User: What surface does this nanobody cover on its target, an acyltransferase from Campylobacter hyointestinalis?

Target: MKWGGVTIGDNFFMGTNSALCGNRGSITIGNNVMIASNCVLRPDNHSIDDTTRPMNTCGCSVGSIIIEDDVWIASNCVILKDVVLKKGSVVAAGAVVNKTFDEYSVIGGVPAKLIKKRK

Starting nanobody: QVQLVESGGGVVQPGRSLRLSCAASGSIDSIFDMGWYRQAPGKQRELVASILVDYDYINYADSVKGRFTISRDNSKNTMYLQMNSLKPEDTAVYYCYADIVQRNSSGRKYLRTYWGQGTQVTVSS

Predicted structure:
Amino acid sequence: MKWGGVTIGDNFFMGTNSALCGNRGSITIGNNVMIASNCVLRPDNHSIDDTTRPMNTCGCSVGSIIIEDDVWIASNCVILKDVVLKKGSVVAAGAVVNKTFDEYSVIGGVPAKLIKKRK
Amino acid sequence: QVQLVESGGGVVQPGRSLRLSCAASGSIDSIFDMGWYRQAPGKQRELVASILVDYDYINYADSVKGRFTISRDNSKNTMYLQMNSLKPEDTAVYYCYADIVQRNSSGRKYLRTYWGQGTQVTVSS
Repeated sequence: MKWGGVTIGDNFFMGTNSALCGNRGSITIGNNVMIASNCVLRPDNHSIDDTTRPMNTCGCSVGSIIIEDDVWIASNCVILKDVVLKKGSVVAAGAVVNKTFDEYSVIGGVPAKLIKKRK
Repeated sequence: QVQLVESGGGVVQPGRSLRLSCAASGSIDSIFDMGWYRQAPGKQRELVASILVDYDYINYADSVKGRFTISRDNSKNTMYLQMNSLKPEDTAVYYCYADIVQRNSSGRKYLRTYWGQGTQVTVSS
């Protein structure tokens, strides 16, 4: 399934008020991914260099977000440009994820850090 | 279908303690995580404390570390927030939340976030 730069595998769930912002970048989501409410996946950054117009209308650096299989994301998380949430990752509520961690990692915080590896 | 019922808020003097509780009831397969947010007037809602249930991970906001303790009872459907050494800056509406695994009519699992109605905590002399 594909629209607006977003590709989604099988058995995907996303909670209310969550957003996949694929209009200026790509988001690829694998199988058996669950995203809770109020999460934002944003594969781009707004430019702040041009002061002649609102930042939300400026050119963005674009990239990708990849959510591999069997990833669960708790509520109120932000996933930023060029992050790969590798297979089996768990993201704690309120996290801002700005880098990639190994498979089967439990991550959380602002910015997100490794909490532990799953067993 | 799922209800979160909060209790324990109130008005206290600085340096005192309060204990909030949040009970989850209804059609619950399991609880993925639960915890507390708070919102002071004119401010954004912020995470206070959370538990990732099956991973034994508890997260606290920096502003409450060492003063607040989140815990669950043996039933695993009720959590508590023990708030010690309260400061005027802790004044806010406190909301419990839970990300809960449920099943639809065909038995397929899904993850849904529920919020309590909020309970006021006021710390003032």

Advisor: It covers a largely hydrophobic face, running from target F13 and M34 across W72 and A74 to V90 and I115, with polar residues alongside. All structures and outcomes here are computed, not measured. Numbering is sequential along each chain, and residues are the binder's unless I call them the target's.

User: What does N59→Y do?

Advisor: N59, in CDR2, has no steady contact. The mutation is predicted to be very helpful, and this variant becomes the template. Y59 rests against target G94, probably because glycine leaves backbone exposed for a flat ring to cover. K109 also reaches target W72, while Y97 loses target A93 and T113 loses its hydrogen bonds to target S37.

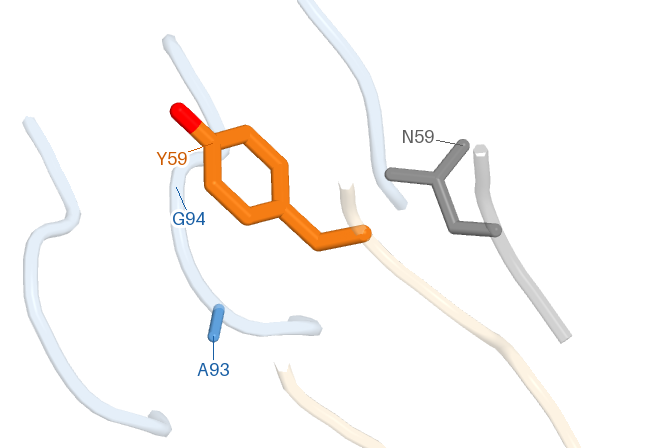
N59→Y is shown with the old side chain gray, the new one orange, and target A93 and G94 blue. Dashes in these pictures mark polar contacts in a single prediction; the discussion ignores those that don't recur across predictions.

User: And L52→F with Y97→L?

Advisor: L52 in CDR2 touches target V90 and A92, while Y97 in CDR3 grazes target S75. The pair is predicted to be harmful. F52 adds target V106 and L97 makes only faint contact, but Y55 loses target R118, hydrogen bond included, which may outweigh the gains.

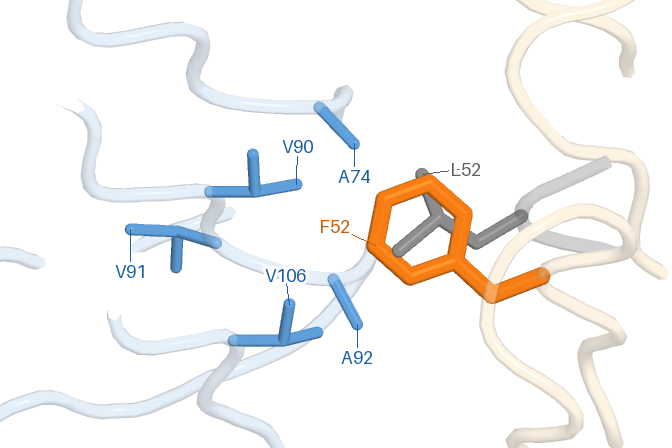
L52→F appears beside target V90, A92 and V106.

User: What about R108→N with L111→H?

Advisor: In CDR3, R108 meets target N11, and L111 covers target F13 and M34. This variant is predicted to be very harmful, with no reliable placement on the target. Polar histidine may suit that greasy patch poorly, though either mutation could be responsible.

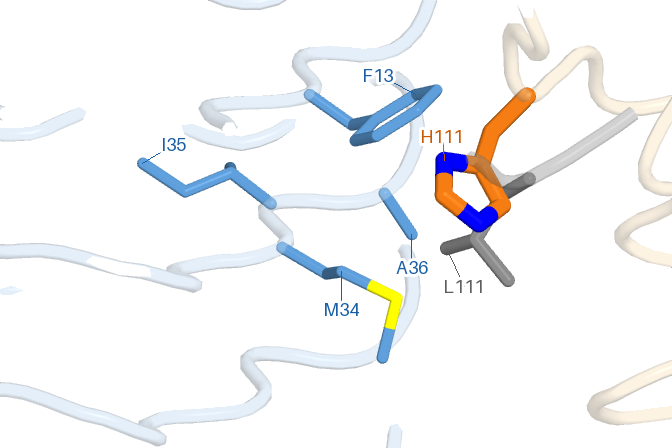
L111→H is drawn with target F13, M34 and A36.

User: How do Q102→Y and S106→Y fare?

Advisor: Neither CDR3 residue touches the target steadily. Changing both is predicted to be helpful, and the template takes on both tyrosines. They make no steady contact either, so contacts don't explain the gain.

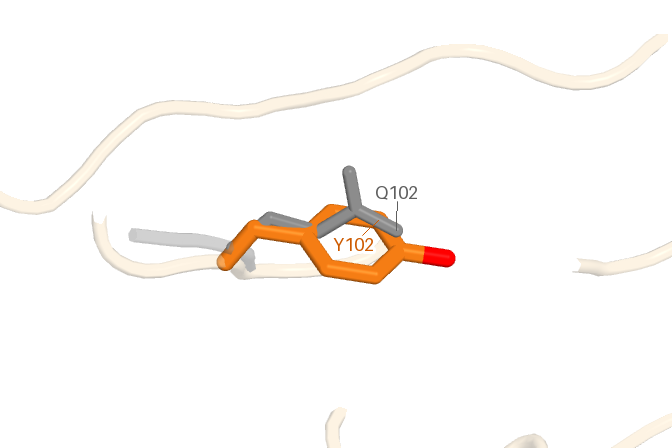
Q102→Y is shown with no target residue close enough to draw.

User: Suppose L52→F comes with Y57→L?

Advisor: L52 lies against target V90 and A92, and its CDR2 neighbor Y57 against target A92, G108 and I115. The combination is predicted to be strongly harmful, leaving no trustworthy pose. F52 could dock earlier, which casts suspicion on losing the Y57 ring, or on the pairing.

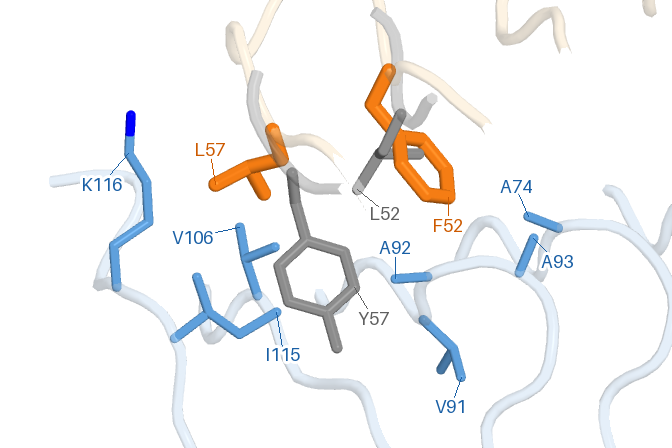
L52→F and Y57→L appear near target A92, V106 and I115.

User: And S50→Y alone?

Advisor: S50 in CDR2 just brushes target A93. Tyrosine here is predicted to be very harmful. No dependable complex emerges, perhaps because there is no room for a ring.

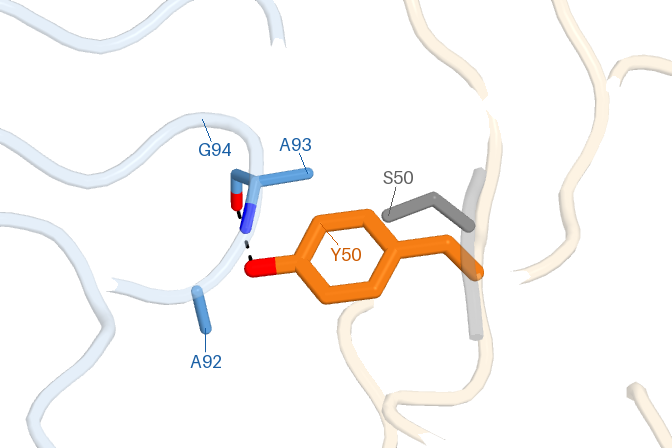
S50→Y is shown beside target A92, A93 and G94.

User: What happens with F32→N and Y59→G?

Advisor: F32 in CDR1 nestles among target W72, I73, A74 and V90, and Y59 covers target G94. Replacing both is predicted to be severely harmful. The pose becomes uncertain, plausibly because so much aromatic packing surface disappears.

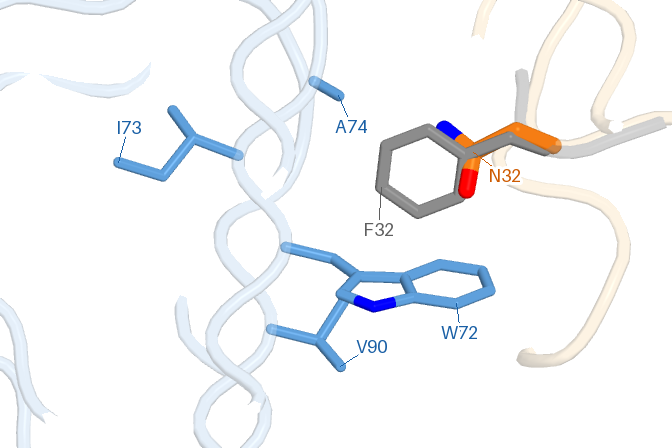
F32→N is laid onto the template's pose, near target W72, I73, A74 and V90.

User: What about D33→N with Y59→N?

Advisor: D33 in CDR1 touches target A74, and Y59 sits on target G94. This pair is predicted to be very harmful and yields no convincing pose. Undoing the earlier tyrosine gain probably contributes, while the share of D33→N is unknown.

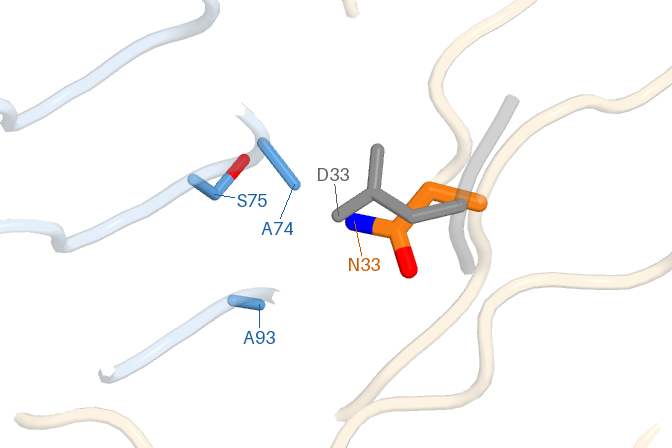
D33→N is overlaid on the template's pose, beside target A74, S75 and A93.

User: And F32→Y with Y110→R?

Advisor: F32 contacts target W72, I73, A74 and V90, while Y110 in CDR3 leans on target F13. The change is predicted to be highly harmful. Y32 keeps only target W72, and R110 trades target F13 for a hydrogen bond to target N11. The added hydroxyl may fit badly in a nonpolar spot, but the lost ring at 110 could matter too.

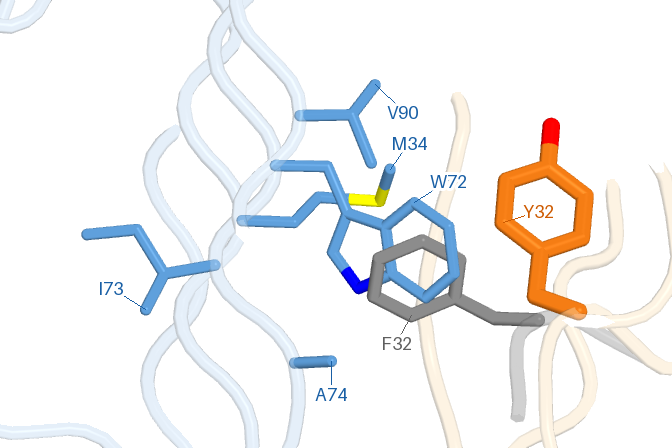
F32→Y is drawn with target M34, W72, A74 and V90.

User: What does L111→A do?

Advisor: L111 spans target F13, M34 and A36. Trimming it is predicted to be harmful. Alanine keeps target F13 and M34 but misses A36, suggesting that leucine's length fills this patch better.

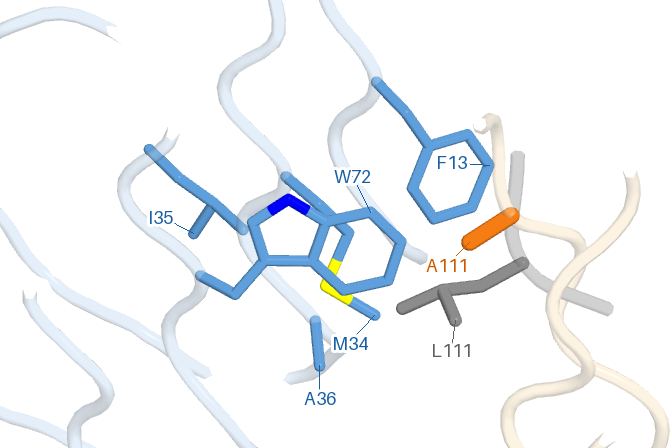
L111→A appears beside target F13, M34 and A36.

User: How about D33→Y with Y97→D?

Advisor: D33 rests on target A74, and Y97 on target S75. The exchange is predicted to be very harmful, and the binder cannot be placed reliably. Crowding at 33 or a partly buried charge at 97 might be the cause.

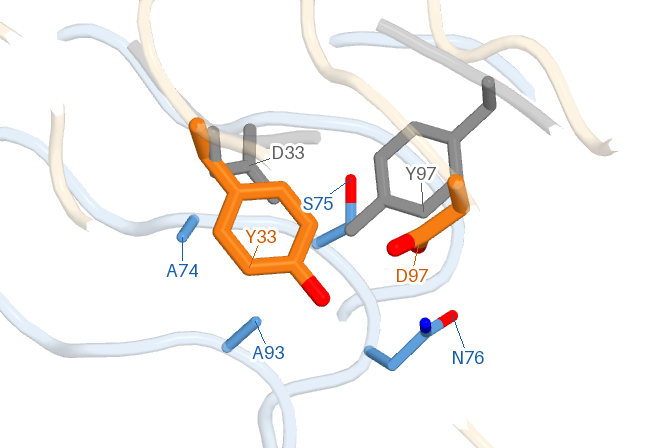
D33→Y and Y97→D are shown with target A74, S75 and N76.

User: And Y55→D with R108→K?

Advisor: Y55 in CDR2 touches target V90, V106, K116 and R118, hydrogen bonding to that arginine. R108 meets target N11. This variant is predicted to be strongly harmful. K108 preserves its contact whereas D55 holds none, so the missing ring is the likelier cause, and a negative charge apparently cannot replace it.

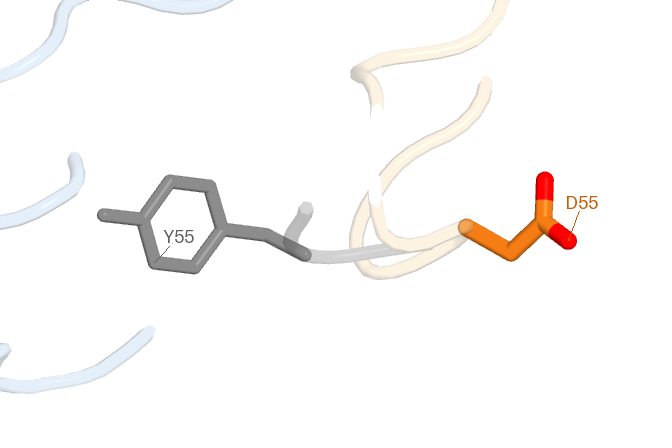
Y55→D is shown with the old binder laid onto the new pose and no target residue near enough to draw.

User: What about R108→I with L111→F?

Advisor: R108 adjoins target N11, and L111 lies over target F13, M34 and A36. Mutating both is predicted to be very harmful, with no credible pose. Phenylalanine may be too bulky, or isoleucine a poor partner for the target's asparagine.

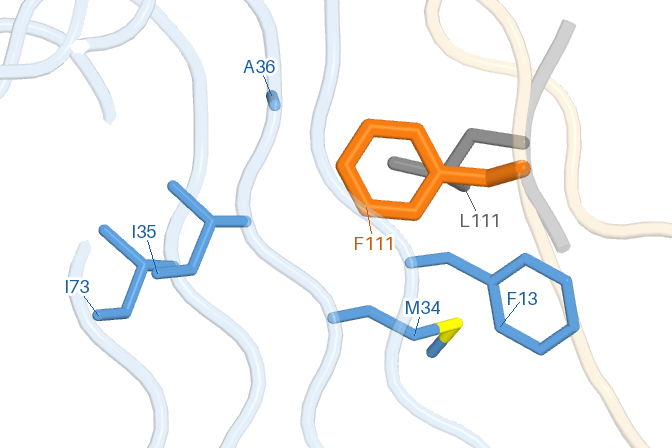
L111→F is drawn near target F13, M34 and A36.

User: How do S30→R and T113→A fare?

Advisor: S30 in CDR1 has no steady contact, and T113 in CDR3 only skims target S37. The pair is predicted to be helpful, and both mutations enter the template. R30 lies against target W72, while A113 has no steady partner. Arginine's attraction to aromatic rings could explain the gain, though neither mutation is assessed alone.

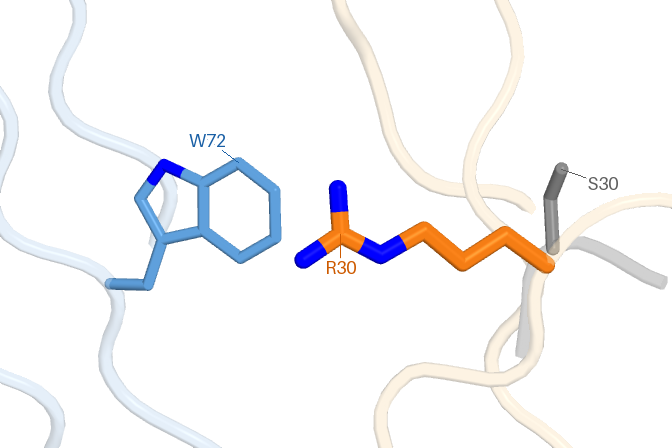
S30→R appears beside target W72.

User: And R30→S with Y59→N?

Advisor: R30 touches target W72, and Y59 target G94. Reverting them is predicted to be harmful. S30 loses contact, and N59 hydrogen bonds to the backbone of target A93, which seemingly cannot repay the lost packing.

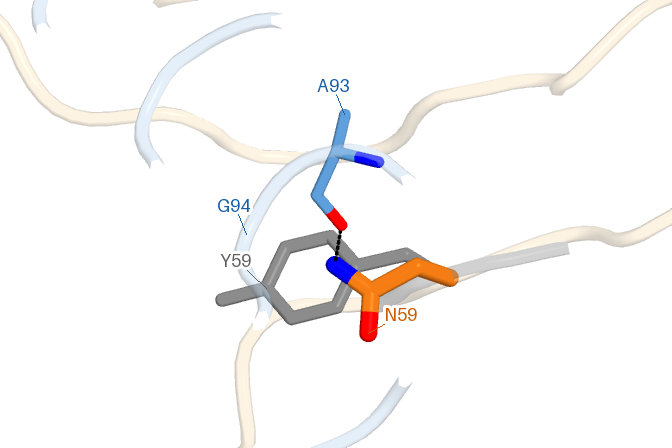
Y59→N is shown with target A93 and G94.

User: What about D33→N with Y55→W?

Advisor: D33 meets target A74, while Y55 contacts target V90 and V106 and hydrogen bonds to target R118. This combination is predicted to be harmful. N33 keeps its contact, and W55 adds target K116 but lacks the hydrogen bond. Framework Y37 switches its hydrogen bond from target N38 to N76. Losing the tyrosine hydroxyl or the aspartate charge may be the cost.

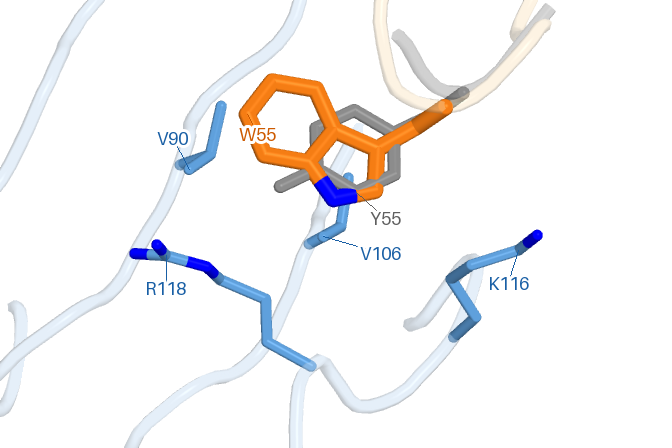
Y55→W is drawn among target V90, V106, K116 and R118.

User: Which design comes out best, and what does this target want?

Advisor: The best carries S30→R, N59→Y, Q102→Y, S106→Y and T113→A. It is predicted to be far better than the start, with moderate confidence in its interface.

Its sequence is: QVQLVESGGGVVQPGRSLRLSCAASGSIDRIFDMGWYRQAPGKQRELVASILVDYDYIYYADSVKGRFTISRDNSKNTMYLQMNSLKPEDTAVYYCYADIVYRNSYGRKYLRAYWGQGTQVTVSS

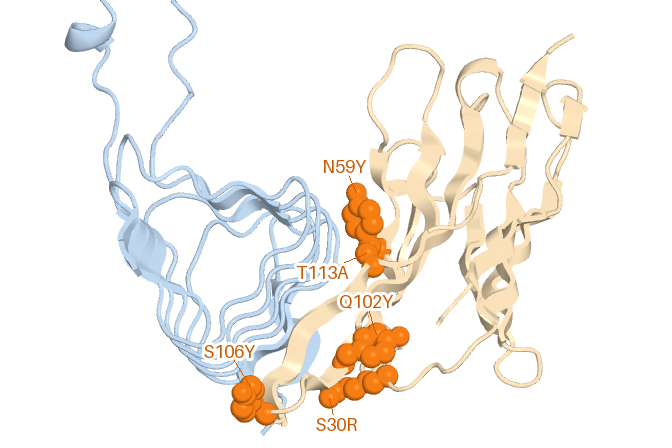
The whole complex shows the target in pale blue, the binder in pale orange and the mutated side chains as orange spheres.

User: Which positions carry that interface?

Advisor: The predictions favor aromatic rings across the hydrophobic face: F32 by target W72 and V90, Y57 by target I115, Y110 on target F13 and, with the most direct support, Y59 over target G94. They favor a tyrosine at 55 that both packs and hydrogen bonds to target R118, leucines at 52 and 111, and possibly arginine at 30 against target W72.

They argue against bulk at 50 and against shrinking 111. Less certainly, since those mutations come in pairs, they discourage replacing D33, adding polarity at 32, or exchanging the interface rings for small or charged side chains.